Designing a nanobody against 6-carboxy-5,6,7,8-tetrahydropterin synthase

A histidine on a loop of bacterial 6-carboxy-5,6,7,8-tetrahydropterin synthase meets two loops of the starting nanobody, at a site built from strands and loops. Nothing here has been assayed: every structure and every effect on binding is a model's prediction.

Target sequence: MFEIEVELSFSSAHYLRGYKGKCESLHGHNWRVKATVSGKELNKEGLLLDFKELKERLRNVLEELDHKNLNEISYFKKVNPTSENIAKFIFDKLKREIIKGKLKKITVWESDNSSASYYEE

Starting nanobody: QVQLVESGGGLVQAGGSLRLSCAVSGRTSSPLVVGWFRQAPGKEREFVAGILWRGGFSYVADSAKGRFTISRDNAKNSVYLQMDSLKPEDTALYYCAALVDLRYWTAGSEEGYDYWGQGTQVTVSS

Here is the predicted structure of the unmutated complex.
């Protein structure tokens, strides 16, 4: 089984509804995002999936979030834009774009030392 | 590295309108947030309005809701504060400010704004 990973980032603002404290007010983060794709077969050049292709597809998903108030995005009107829900949003969007291998995991860091992941086996 | 120049201040009668401009320049392609703040004589500086540059989301202070609108013009690299239904208590020195790192930003706070203009005076007569 082979895995490849790419990492990109985006910057946006959010607040958490019903949460008491600093996160209740609209505030910003620089989010770091890692996408993991797995598979058993390589093409004849020895690639599971081109890093450039995976990055471009991930970048297109992240552009929907970048420099936005996440709470104004229709998906996040229904659920709080927590790191967990952001990871799931990115996973579900990117999964539809993967044509070779399988999207295994999305990890988002809201800070240098705090992250959340969503994955499917 | 980011420079901000305010303009458009002046004297206006109560109930009138005024449009402030903030020209943004420097080596940074654009800031992440631009905000307007004001300081009346003898008072602390207070938030008026702010805008996320690329996304266009804006936020205004409660005292300005329904009266002030913030907008941007990317082609001119400028931010505008349209002030309608002006009151004498709006008299203040108005500052434009820019923030380039969202990690410390909270809406309504001046924390994290690293670049400030010199200010433009708005005087509302009764």
């Amino acid at each position: 089984m082979f895995e490849i990973e790419v990492e990109l980032s985006f910057s946006s603002a959010h607040y958490l509804r019903g949460y008491k404290g600093k996160c209740e007010s609209l505030h910003g983060h620089n989010w770091r995002v890692k996408a993991t794709v797995s598979g058993k077969e390589l093409n004849k050049e020895g690639l599971l999936l081109d890093f450039k292709e995976l990055k471009e597809r991930l970048r297109n998903v992240l552009e929907e979030l970048d420099h936005k108030n996440l709470n104004e995005i229709s998906y996040f009107k229904k659920v709080n834009p927590t790191s967990e829900n952001i990871a799931k949003f990115i996973f579900d969007k990117l999964k539809r774009e993967i044509i070779k291998g399988k999207l295994k995991k999305i990890t988002v860091w809201e800070s240098d030392n705090s992250s959340a992941s969503y994955y499917e086996e | 590295q980011v420079q901000l120049v305010e303009s458009g201040g002046g004297l206006v009668q109560a109930g009138g309108s005024l449009r402030l401009s903030c020209a943004v320049s420097g080596r940074t392609s654009s800031p992440l947030v631009v905000g307007w703040f004001r300081q009346a004589p003898g008072k602390e500086r207070e938030f008026v309005a702010g805008i996320l540059w690329r996304g266009g989301f804006s936020y205004v202070a409660d005292s300005a809701k329904g009266r002030f609108t913030i907008s941007r013009d990317n082609a001119k690299n400028s931010v505008y504060l349209q002030m309608d239904s002006l009151k004498p208590e709006d008299t203040a020195l108005y500052y434009c400010a820019a923030l380039v790192d969202l990690r410390y930003w909270t809406a309504g706070s001046e924390e994290g704004y690293d670049y400030w203009g010199q200010g433009t005076q708005v005087t509302v007569s009764s």

Residues are numbered sequentially along each chain, not by an antibody scheme. At the start, the target's H67 touches the binder's L32 in CDR1 and R54 and G55 in CDR2. The binder's CDR3 lies along target residues S11 to A13 and L26 to N30. All mutations are in the binder and are made on the template, the best design so far.

Would L to Y at position 52, with L to Y at position 102, give a better binder? No, the prediction is a worse one. In the template, L52 grazes the target around H67, and L102 rests against target S11, S12 and G28. With two tyrosines no reliable bound structure emerges, so neither can be singled out. The template stays.

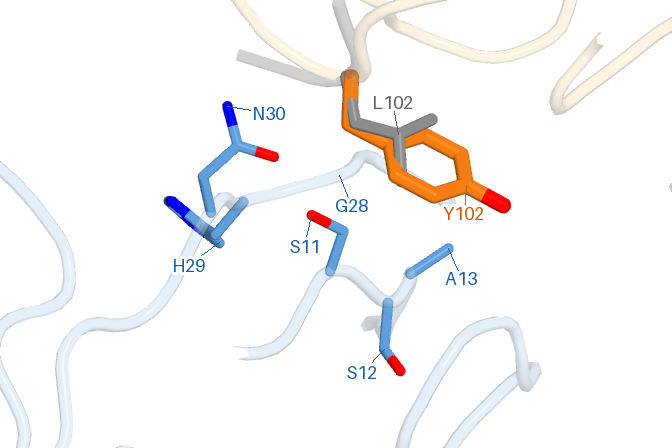
L to Y at position 102 near target S11, S12 and G28, with the old side chain gray, the new one orange and target residues blue. Dashes in these pictures mark polar contacts in a single prediction; the text counts only contacts that most of the models share.

How does D to W at position 101, with A to G at position 107, compare with the template? It is predicted to fall behind. D101 hydrogen-bonds to target N30, while A107 lies against target L26 and pairs with its backbone. The new design cannot be placed with confidence and is dropped. A bulky ring or a more flexible backbone could be responsible.

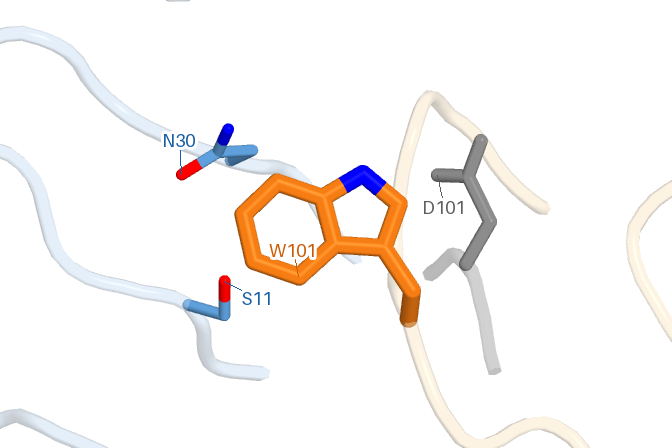
D to W at position 101, with target S11 and N30.

Does D to E at position 101, with T to F at position 106, gain or lose affinity? Neither, as predicted affinity is about the same. E101 loses the hydrogen bond to target N30, while F106 settles against target K22 and H27, which threonine only brushed. Gains and losses here and nearby may cancel, and the template is kept.

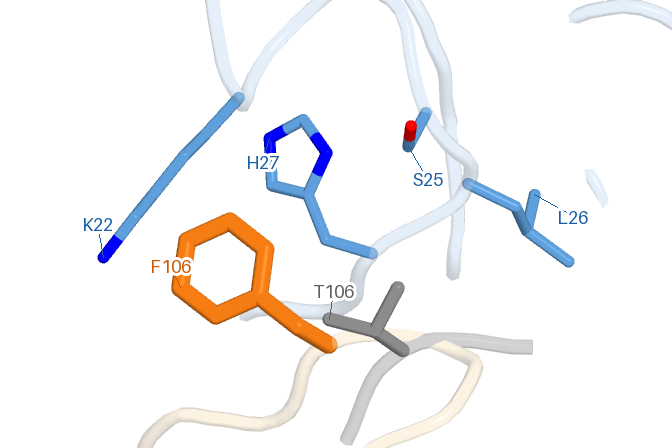
T to F at position 106, with target K22, S25, L26 and H27.

What happens to binding with P to S at position 31 and L to F at position 102? It is predicted to rise. F102 keeps the leucine's contacts and adds target A13, and S31 just reaches target N30. CDR2 also resettles: R54 loses its salt bridge to target D66, but the backbones of R54 and F57 now hydrogen-bond to target H67. Fuller packing or release from a rigid proline may help. This design becomes the template.

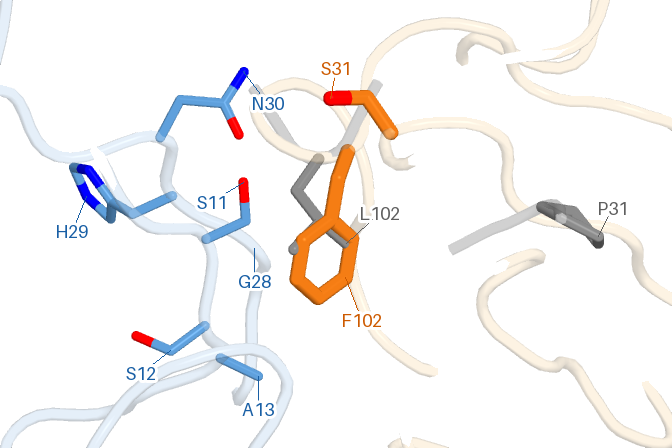
L to F at position 102 and P to S at position 31, with target S11 to A13 and G28 to N30.

Would L to I at position 52, G to D at position 56, A to E at position 107 and E to S at position 111 together give a better binder? Yes, according to the model. Where glycine hardly made contact, D56 pairs with the backbone of target H67 and forms a salt bridge with target K68. E107 keeps the alanine's contacts and adds a side-chain hydrogen bond to the backbone of target L26. I52 touches target H67 as leucine did, and position 111 still has no stable contact. The new polar bonds are a plausible cause, though no mutation is tested alone. All four carry forward.

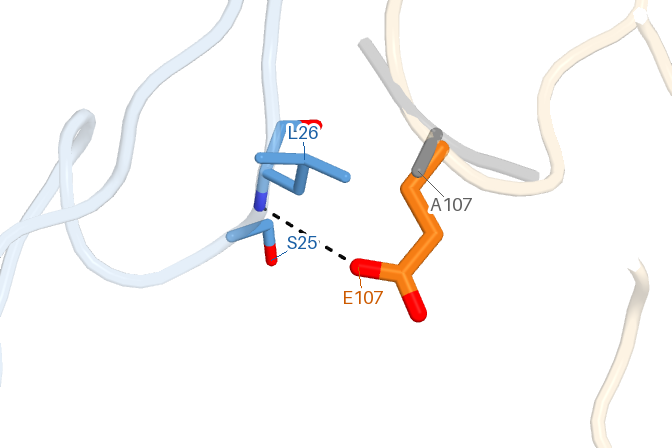
A to E at position 107, with target S25 and L26.

Where does F to I at position 102, with T to S at position 106, stand against the template? It comes out ahead in the prediction. I102 holds target S11 and S12 but gives up the ring's reach to A13 and H67, and S106 only skims target H27, where threonine made firm contact. These losses do not explain the improvement. Both mutations enter the template.

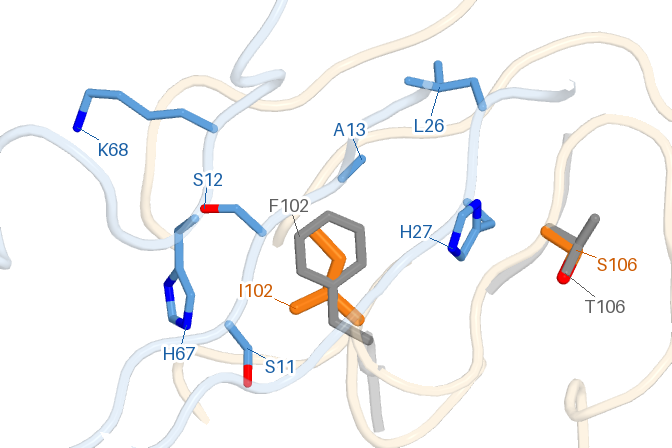
F to I at position 102 and T to S at position 106, with target S11 to A13, L26 and H27.

Is affinity gained or lost with S to L at position 31, I to T at position 102, W to V at position 105 and E to Y at position 107? The model predicts a large loss. In the template, S31 hydrogen-bonds to target H67, I102 covers target S11 and S12, W105 lies on target L26 and H27, and E107 bonds to target L26. With all four replaced there is no dependable complex to inspect, and the template stands.

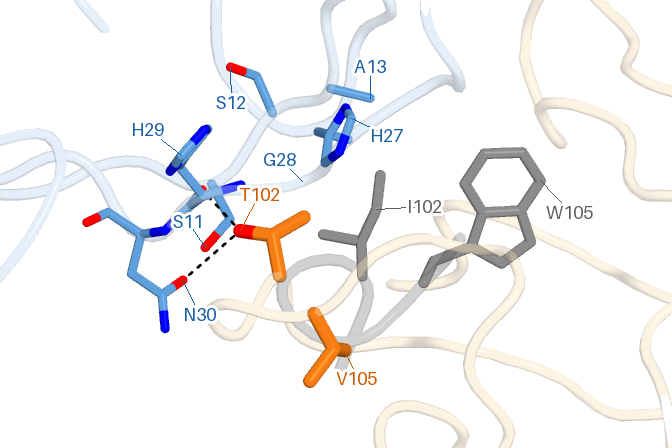
I to T at position 102 and W to V at position 105, with target S11 to A13 and H27 to N30.

What do W to R at position 105 and E to S at position 107 do to binding? It is expected to drop sharply. W105 and E107 both lie against target L26 and pair with the target backbone, at G28 and L26 respectively. The new design has no trustworthy placement and is discarded. Losing the aromatic face and the long acidic side chain may loosen this stretch of CDR3.

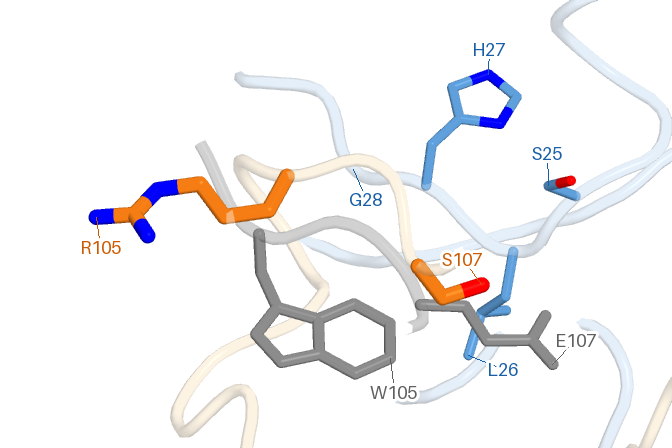
W to R at position 105 and E to S at position 107, with target S25 to G28.

Would S to N at position 30, with I to F at position 102, improve the binder? No, it is predicted to be far worse. The binder's N30 grazes target H67 as serine did, and F102 adds target A13 to the isoleucine's contacts, so the contacts offer no explanation. Phenylalanine here was part of an earlier gain, so its value may depend on its surroundings, or the asparagine may be costly. The template is unchanged.

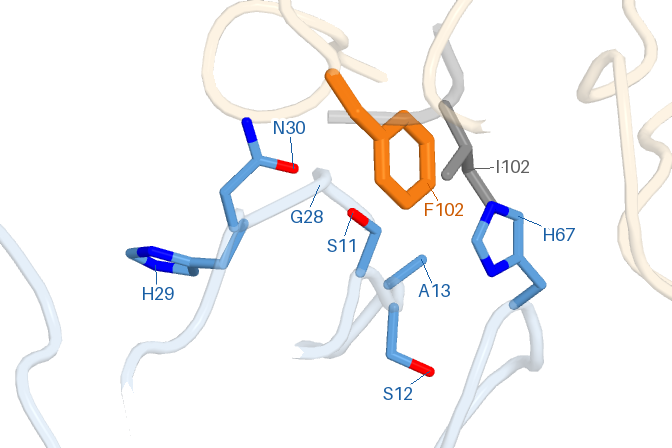
I to F at position 102, with target S11, S12, A13 and H67.

How does D to Y at position 56, with E to L at position 107, measure up? Its predicted binding is far behind the template's. The mutations remove the charge that pairs with target K68 and the side-chain hydrogen bond to target L26. No convincing complex results, which fits a role for one or both acids. The template keeps them.

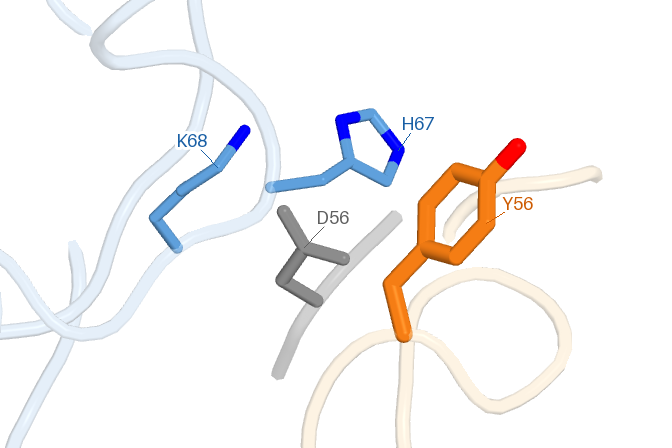
D to Y at position 56, with target H67 and K68.

Do S to T at position 30, S to L at position 31, D to N at position 56 and Y to M at position 59 raise or lower affinity? They lower predicted affinity greatly. In the template, S30 and S31 sit by target H67, D56 pairs with target K68, and Y59 leans on target L26. Asparagine keeps the aspartate's shape without its charge, but with four mutations and no reliable structure the cause stays open. None is kept.

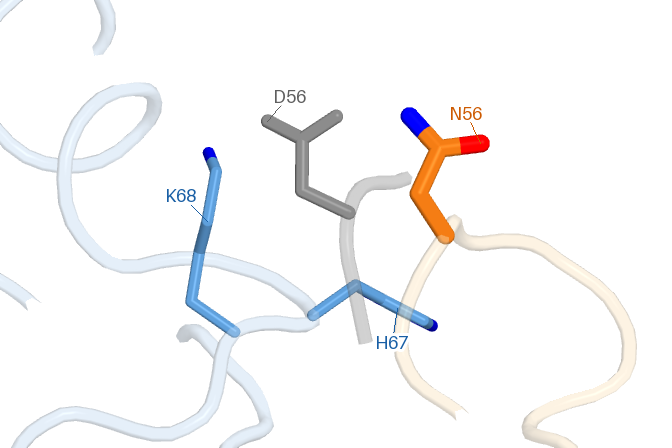
D to N at position 56, with target H67 and K68.

What becomes of binding with V to R at position 100 and W to F at position 105? It is predicted to go up. F105 lets go of target H27 but keeps its contact with L26 and its backbone bond to G28. Nearby, F57 regains target L26 and R103 reaches target H29. Neither residue at position 100 has a lasting contact. The smaller ring may let its neighbours settle closer, although an indirect effect of R100 is possible. This is the new template.

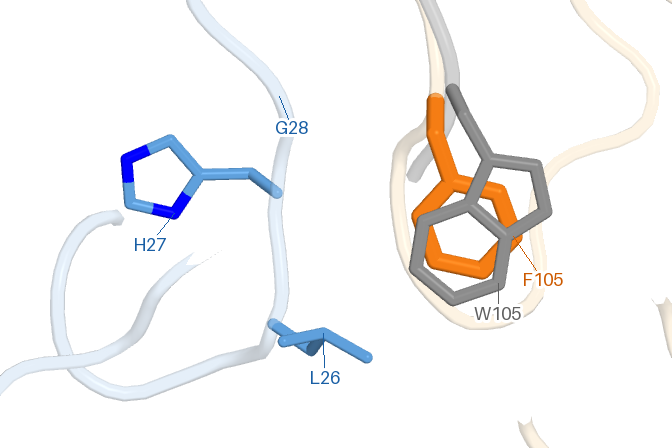
W to F at position 105, with target L26, H27 and G28.

Would I to L at position 52, with I to L at position 102, make a better binder? No, the model makes it far worse. L52 still touches target H67, but L102 keeps only S12 of the target's S11 and S12, and the backbones of R54 and F57 lose their hydrogen bonds to target H67. Leucine and isoleucine differ only in branching, so shape seems to matter at one or both positions. The isoleucines stay.

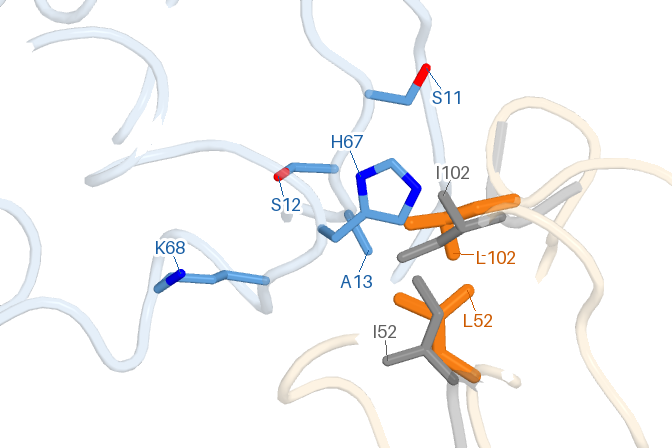
I to L at positions 52 and 102, with target S11 to A13, H67 and K68.

How does T to I at position 28, with D to S at position 101, fare against the template? It is predicted to pull ahead. Position 28 has no stable contact either way, and S101 only brushes target S11, as aspartate did. I102 gains target A13, while F57 loses its backbone bond to target H67. These shifts do not clearly account for the gain. Both mutations join the template.

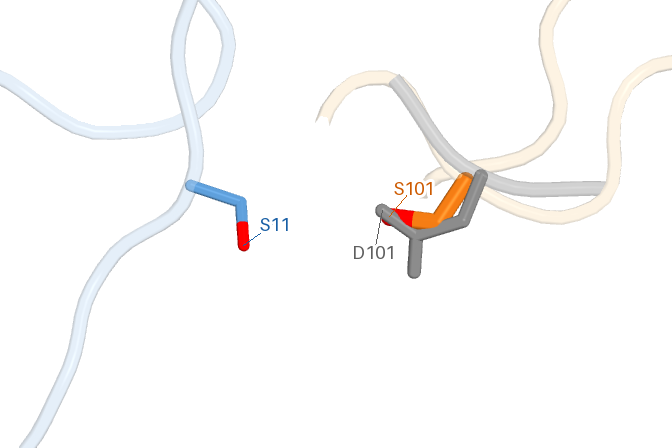
D to S at position 101, with target S11.

Does I to E at position 52, with R to L at position 103, gain or lose affinity? It loses heavily in the prediction. E52 adds a hydrogen bond to target H67, and L103 adds target S11 to the arginine's contacts with H29 and N30. However, R54 loses its bond to target H67, I102 leaves target S11, and E107 leaves target S25. A charge in place of a hydrophobic contact, or the loss of the arginine, may outweigh the additions. The template remains.

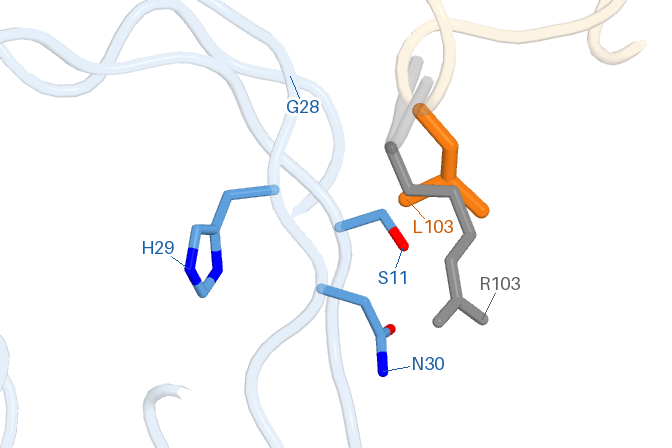
R to L at position 103, with target S11, G28, H29 and N30.

The best design overall is the template that gained I28 and S101. It is predicted to bind far better than the starting nanobody, with a confidently modelled interface.

Its sequence: QVQLVESGGGLVQAGGSLRLSCAVSGRISSSLVVGWFRQAPGKEREFVAGIIWRGDFSYVADSAKGRFTISRDNAKNSVYLQMDSLKPEDTALYYCAALRSIRYFSEGSESGYDYWGQGTQVTVSS

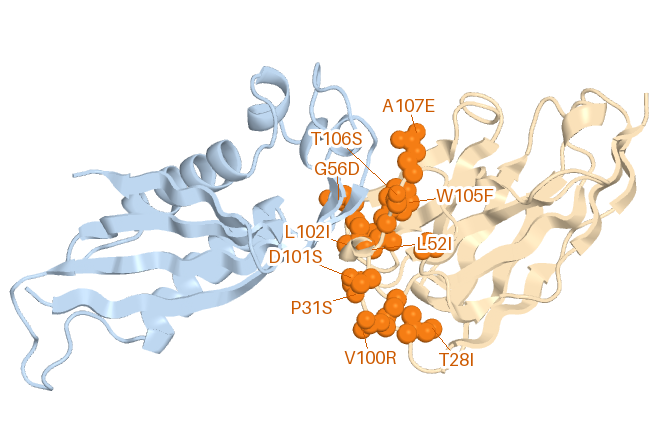
The whole final complex, with the target pale blue, the binder pale orange and side chains that differ from the start as orange spheres.

The predictions favor a binder that grips both the target's H67 loop and its S25 to N30 stretch. At H67, they favor a small polar S31 and a hydrophobic I52, with backbone hydrogen bonds from R54 and D56. The acid at position 56 suits target K68, though the best design shows packing there without the earlier salt bridge. Target L26 takes the aromatic rings of F57, Y59 and F105, while F105 and E107 pair with the target backbone at G28 and L26, and the E107 side chain adds a further bond. The compact, branched I102 fits target S11 to A13, and the long R103 lies over target H29 and N30.

The predictions disfavor designs that remove the acids at positions 56 and 107, give up the aromatic ring at 105, put a charge at 52, or return 52 and 102 to leucine. Each of these came with other mutations, so they are cautions about combinations. Extra contacts alone are a poor guide to predicted binding at this site.